Researcher: The most distinctive residue of this site is a cysteine, the first in the CXXC motif of our target, a bacterial glutaredoxin family protein.

The target sequence is: MTEVASPARKERRPRKTKKQPRVLMFSTPSCSFCTKAKRYFRQKGVRFRDIDVSRDQAAARDMQRRTGQMGVPVIDIGGRIIVGFDQSKIDQLLGL

The starting minibinder, 64 residues long, is: PNPDPPEGSEDGRLRRWKRLARRVIRALKRKGLDPRLVRNLEQALRNGQQYSFRLLRRVLRAVQ

Predicted structure:
Amino acid sequence: MTEVASPARKERRPRKTKKQPRVLMFSTPSCSFCTKAKRYFRQKGVRFRDIDVSRDQAAARDMQRRTGQMGVPVIDIGGRIIVGFDQSKIDQLLGL
Amino acid sequence: PNPDPPEGSEDGRLRRWKRLARRVIRALKRKGLDPRLVRNLEQALRNGQQYSFRLLRRVLRAVQ
Repeated sequence: MTEVASPARKERRPRKTKKQPRVLMFSTPSCSFCTKAKRYFRQKGVRFRDIDVSRDQAAARDMQRRTGQMGVPVIDIGGRIIVGFDQSKIDQLLGL
Repeated sequence: PNPDPPEGSEDGRLRRWKRLARRVIRALKRKGLDPRLVRNLEQALRNGQQYSFRLLRRVLRAVQ
């Protein structure tokens, strides 16, 4: 029994884990802005899921349906869609 | 000021992509075709987004 609590009510200390919204990125390997966005997320300690739409037709179709276009990156932060590497908006939504 | 790209492998590719995108935009506008793609490419040139080279080359061939 290892339920030593993670005391979820400890907002007094900045804890870099667990409080960010879900981050999902639709990308391709050949996309320079996708590489820049991934590098930025890693630098800021942002956890994210990377979906390569060049190898995942269902993901590509989902991206097109939600955004009406085929360009990458498309970044989903907590259900909010950002088209392109818009650092200003990313910072706003993630509190950076 | 933003240092210009010494990023090697990515810089040349992005410049080539932008050049191709501008060619596609001009060709579509000249023919009055596909205004949504034109708008989307113009936005991509501004907002940190790329379309596939293969798609853009295919569109350019179809419009020429």

How do they meet?

Modeller: All structures and outcomes here are computed, so gains and losses reflect predictions rather than measured affinities. The binder's loop at 48 to 51 lies against target Cys31, Gly71, Val72 and Phe85. Its first helix touches target Ser30, Phe33 and Thr35, and its third reaches target Met70.

Researcher: What does the first step, G48N in that loop, do?

Modeller: It gives a predicted gain and becomes the running best. Glycine offers only a backbone hydrogen bond to target Phe85. Asparagine keeps it, bonds its side chain to the same backbone, and rests against target Phe33 and Phe85, probably anchoring the loop better.

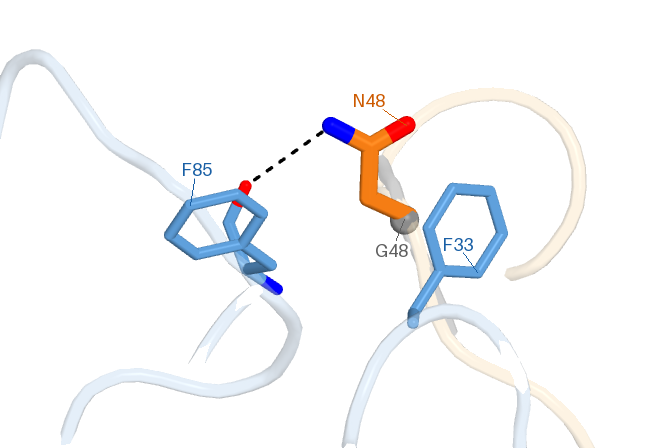
G48N beside target Phe33 and Phe85, with the old residue gray, the new one orange and the target's residues blue. These views use one predicted model apiece and draw its polar contacts as dashes; the text counts only contacts that most of the models share.

Researcher: And R13Y/N48W?

Modeller: That ranks lower. In the first helix, Arg13 hydrogen-bonds to the backbone of target Ser30. Bulky aromatics may fit poorly there or in place of Asn48, but the variant has no reliable pose to show which.

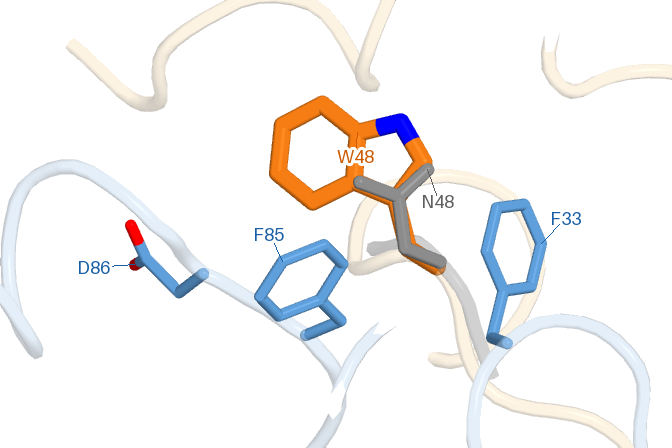
N48W with target Phe33, Phe85 and Asp86.

Researcher: What about R13E/N48G at the same positions?

Modeller: The predicted loss is large, and the binder's placement is uncertain. This amounts to the starting design with Glu13, so the size of the drop suggests that reversing the charge adds to the cost of losing asparagine.

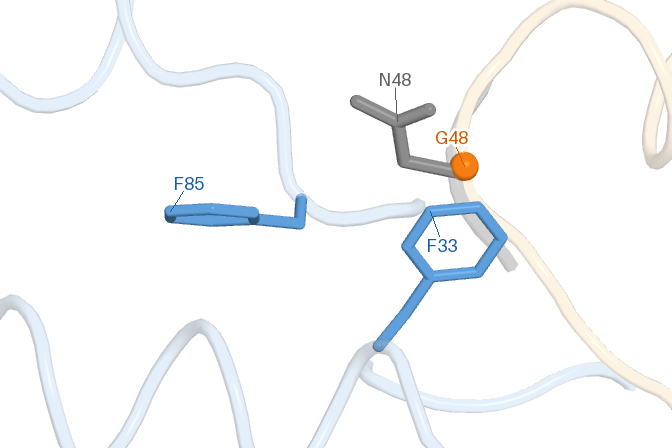
N48G with target Phe33 and Phe85.

Researcher: How does P1Q/Q49I fare?

Modeller: It ranks higher, and both substitutions carry forward. Loop residue 49 trades a hydrogen bond to target Gln69 for packing against target Gly71, Val83 and Gly84, a patch that plausibly suits a nonpolar side chain. Position 1 makes no lasting contact either way, so isoleucine is the likelier contributor, though it isn't tested alone.

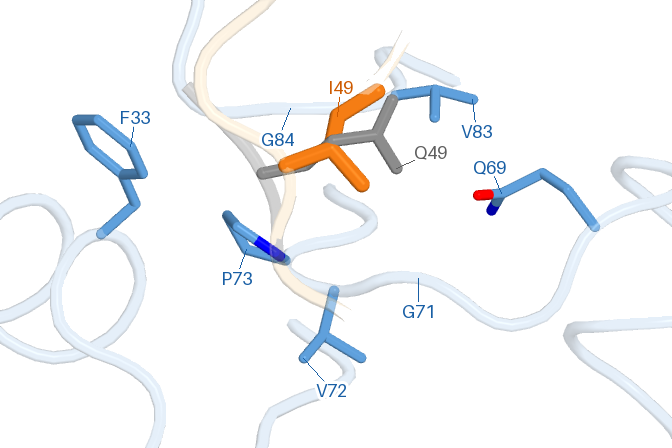
Q49I among target Gln69, Gly71, Val83 and Gly84.

Researcher: What follows from R13Q/Q50V?

Modeller: A large predicted loss, with no dependable pose. Arg13 only grazes the target at this stage, whereas Gln50 lies on target Cys31 and hydrogen-bonds to the backbone of target Ser30 and Ser32. Valine lacks that reach and polarity, which may matter more.

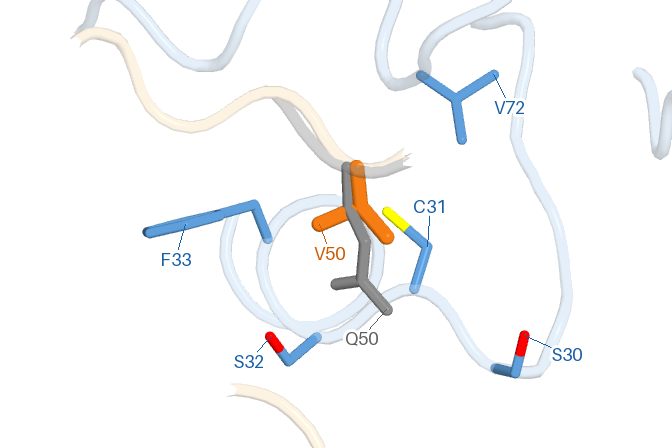
Q50V near target Ser30, Cys31, Ser32 and Val72.

Researcher: And the combination E10Q/N40L/N48L?

Modeller: It ranks far lower. Gln10 lacks the charge behind Glu10's salt bridges to target Lys36 and Arg39. The leucines remove the amides that bond Asn40, in the second helix, and Asn48 to the backbone of target Gly68 and Phe85, respectively. Any of these could contribute, and the new contacts are unresolved.

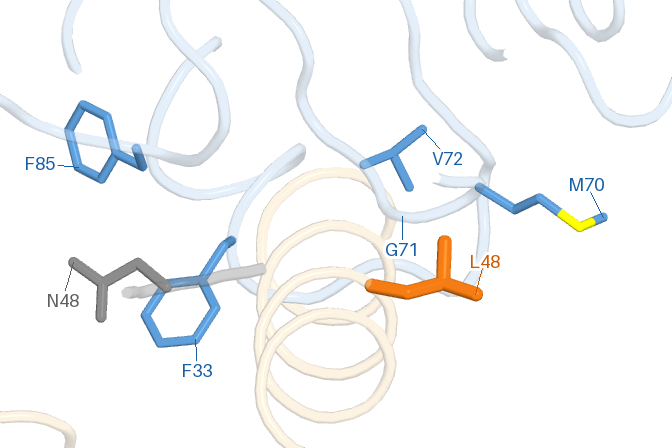
N48L laid onto the earlier design's pose, near target Phe33 and Phe85.

Researcher: What happens with P5E/E10L/G12A?

Modeller: A predicted gain makes this the running best. Leu10 gives up the salt bridges but sits against target Ser32 and Thr35, while binder Glu7 now pairs with target Lys36. In the binder's N-terminal loop, the backbones of Pro3 and Glu5 bond to target Arg39, and Gln1 reaches target Lys38. Ala12 makes no steady contact. The whole segment seems to settle onto the target's helix, though no single substitution can be credited.

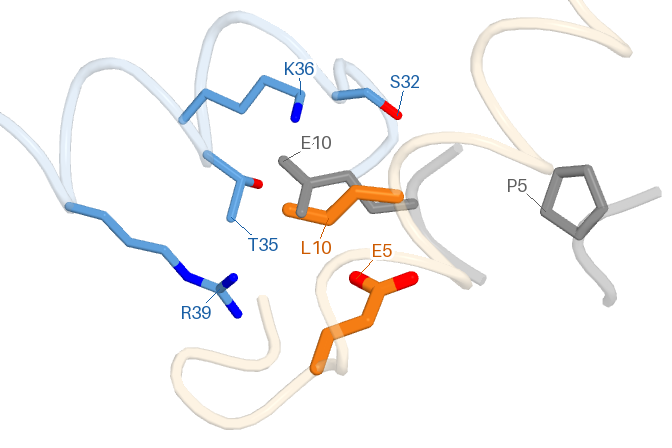
E10L and P5E along target Ser32, Thr35, Lys36 and Arg39.

Researcher: How about Q1P/N48G?

Modeller: This step ranks far lower. Position 1 exchanges its hydrogen bond to target Lys38 for contact with target Pro29, and Gly48 retains only the backbone bond to target Phe85. Losing the packing against the target's phenylalanines probably hurts, consistent with the first step.

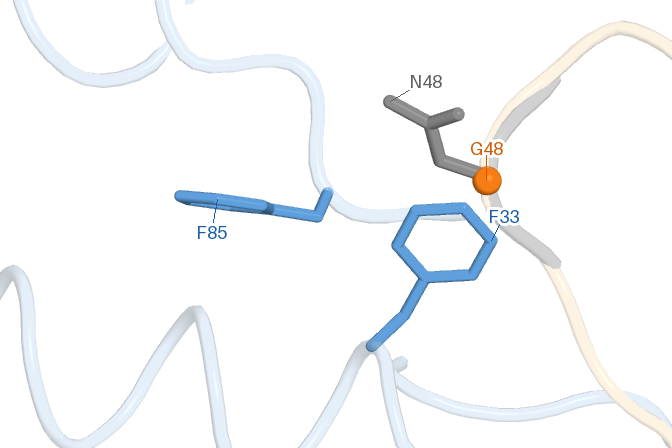
N48G next to target Phe33 and Phe85.

Researcher: Where does Q1W/L10I land?

Modeller: Higher, and both substitutions are kept. Where Gln1 hydrogen-bonds to target Lys38, tryptophan spreads over target Thr35, Lys38, Arg39 and Arg42. Ile10 preserves leucine's contacts and adds target Lys36 and Arg39, while binder Leu14 gains contact with target Ser32. Lysine and arginine have long hydrocarbon stems, which may explain why this charged surface accepts nonpolar partners.

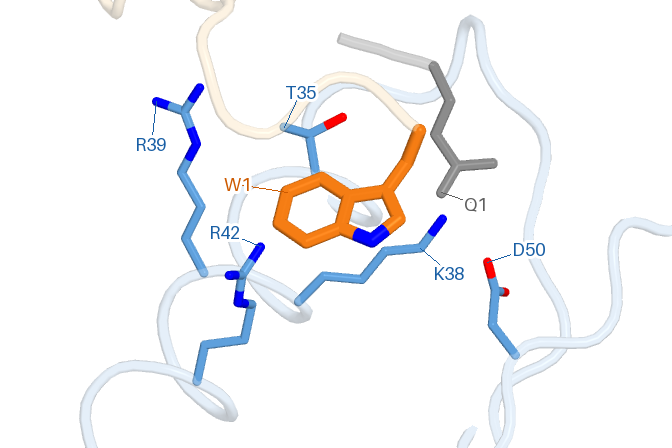
Q1W with target Thr35, Lys38, Arg39 and Arg42.

Researcher: Back in the central loop, what of N48K/I49Q?

Modeller: The ranking is essentially unchanged, so the running best stays. Lys48 loses asparagine's side-chain hydrogen bond but still leans on target Phe33 and Phe85. Gln49 swaps packing against target Gly71 and Val83 for a bond to target Gln69. Packing at 48 may matter more than the amide, unless the substitutions offset each other.

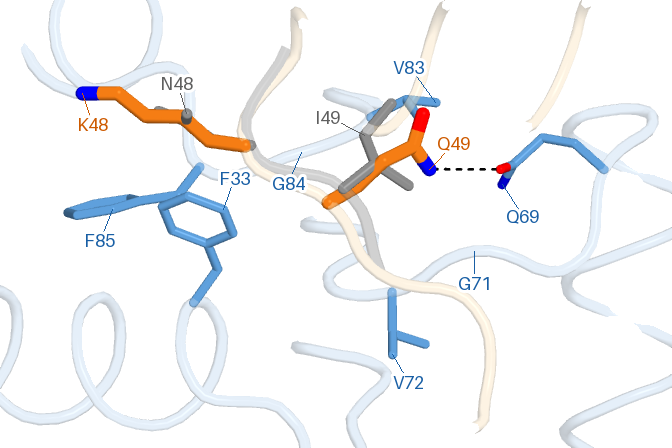
I49Q and N48K amid target Phe33, Gln69, Val83 and Phe85.

Researcher: And W1P/E5P/N48G?

Modeller: Restoring those starting residues brings a large predicted loss. Pro1 has none of tryptophan's steady contacts, and Gly48 again loses the packing on the target's rings. Pro5 keeps the backbone bond to target Arg39, although binder Pro3 loses its own. Positions 1 and 48 look the likelier causes.

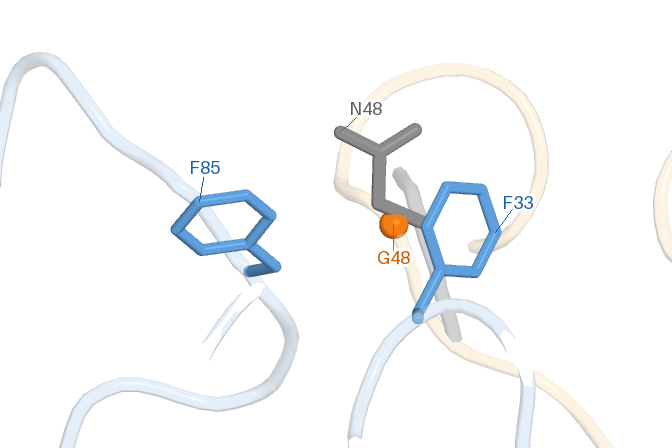
N48G alongside target Phe33 and Phe85.

Researcher: What does E5R/R13Q do?

Modeller: It ranks far lower and cannot be placed with confidence. In the running best, Arg13 lies against target Ser30 and hydrogen-bonds to its backbone and to target Ser32. Glutamine may be too short for that, while Arg5 would bring positive charge near target Arg39.

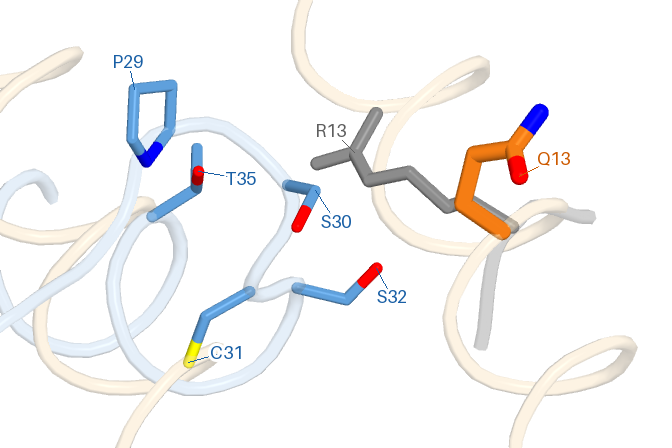
R13Q laid onto the earlier design's pose, by target Ser30, Cys31 and Ser32.

Researcher: What about N47F alone, at the end of the second helix?

Modeller: It causes a large predicted loss and leaves no trustworthy pose. Asn47 only brushes target Val83, Gly84 and Phe85, so its contacts don't explain the result. A large ring might crowd the interface or disturb the turn into the loop.

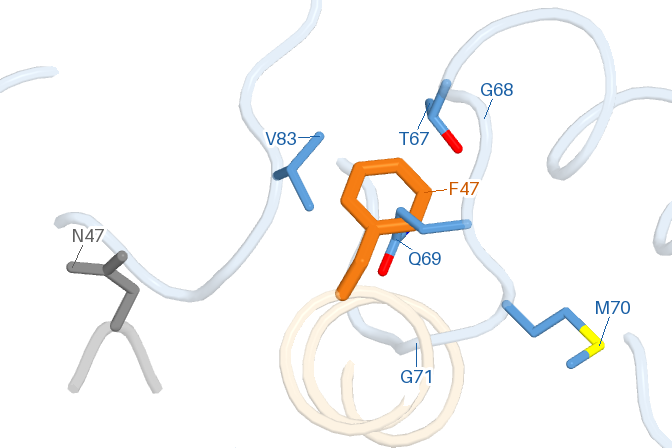
N47F laid onto the earlier design's pose, near target Gln69, Met70 and Val83.

Researcher: How does the first helix take I10W/D11E/L14S?

Modeller: The design ranks far lower, with its position unresolved. Tryptophan may overfill Ile10's place against the target's helix, and serine would cover less of target Phe33 than Leu14 does. Glu11 keeps the charge that pairs Asp11 with target Lys36 but changes its reach. These effects can't be separated.

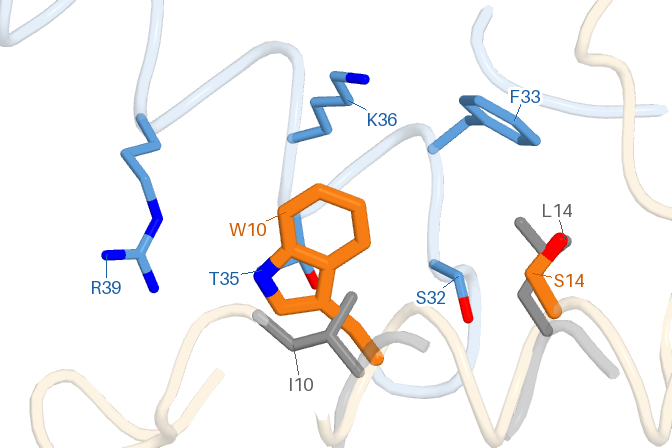
I10W and L14S with target Ser32, Phe33, Thr35, Lys36 and Arg39.

Researcher: And W1A/I49F/Q50V?

Modeller: Another large predicted loss, without a credible pose. Alanine lacks tryptophan's broad surface, and phenylalanine may be too large for Ile49's spot by target Gly71 and Val83. Valine cannot reproduce Gln50's side-chain bonds to the backbone of target Ser32 and Phe33.

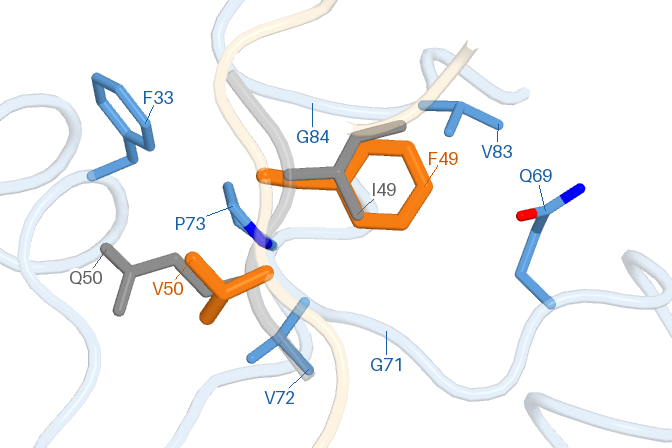
I49F and Q50V among target Phe33, Gly71, Val72 and Val83.

Researcher: What does R13E/N48G do on the present running best?

Modeller: It again ranks far lower, this time with a pose to inspect. Glu13 scarcely reaches target Ser30 and Ser32, where arginine hydrogen-bonds, and Gly48 keeps just its backbone bond to target Phe85. Binder Ile10, Leu14 and Gln50 also lose interactions with target Ser32, suggesting that the disruption spreads.

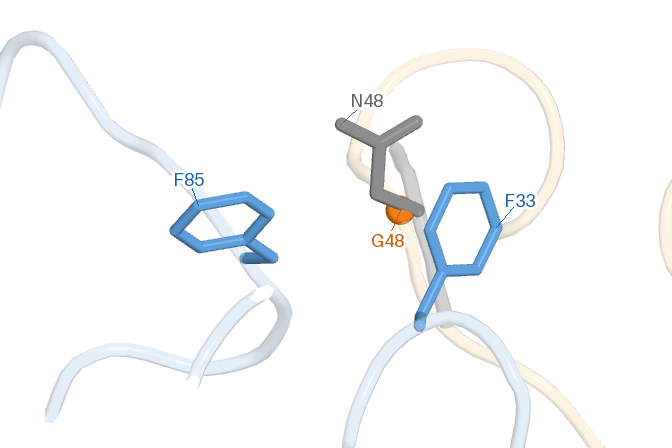
N48G shown with target Phe33 and Phe85.

Researcher: How about E5D/R13L?

Modeller: The predicted loss is large, and no pose is reliable. Glu5 bonds to target Arg39 through its backbone, which aspartate could also do. Leucine cannot make Arg13's side-chain hydrogen bonds, so it is the stronger suspect.

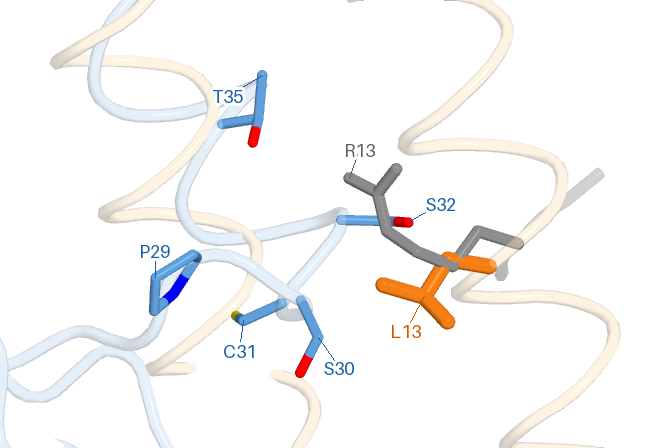
R13L laid onto the earlier design's pose, beside target Ser30, Cys31 and Ser32.

Researcher: Which design is best overall?

Modeller: The one from the Q1W/L10I step, which differs from the start by P1W/P5E/E10I/G12A/G48N/Q49I. It ranks far higher than the start, and its predicted interface is confident.

Its sequence is: WNPDEPEGSIDARLRRWKRLARRVIRALKRKGLDPRLVRNLEQALRNNIQYSFRLLRRVLRAVQ

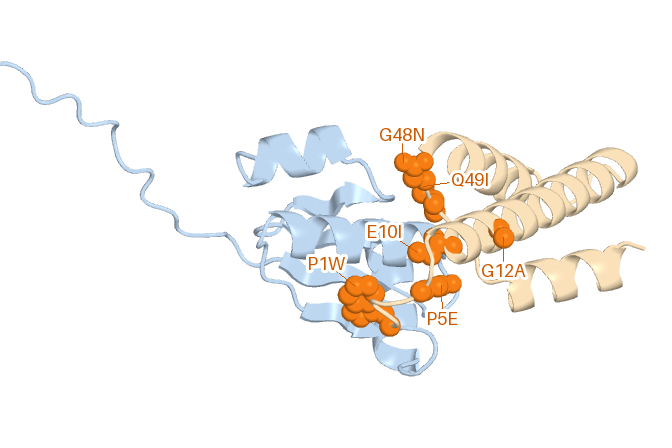
The whole final complex, with the target pale blue, the binder pale orange and side chains that differ from the start as orange spheres.

Researcher: So what does this target want from a binder?

Modeller: The predictions favor a loop that hydrogen-bonds to exposed target backbone, with Gln50 over target Cys31. Binder position 48 does best with a side chain against target Phe33 and Phe85: asparagine has the only isolated gain, and lysine appears tolerated. Isoleucine suits 49, though glutamine remains plausible.

Along the target's basic helix, they favor a broad aromatic at binder position 1 and a branched nonpolar residue at 10, with acids at 7 and 11 supplying salt bridges. Binder Arg13 and Leu14 cover target Ser30, Ser32 and Phe33, while binder Tyr51 and Leu55 rest on target Met70.

They disfavor glycine at 48 and phenylalanine at 47. Replacing Arg13, putting valine at 50, tryptophan at 10, or leucine or tryptophan at 48 also accompanies predicted losses, although always alongside other substitutions.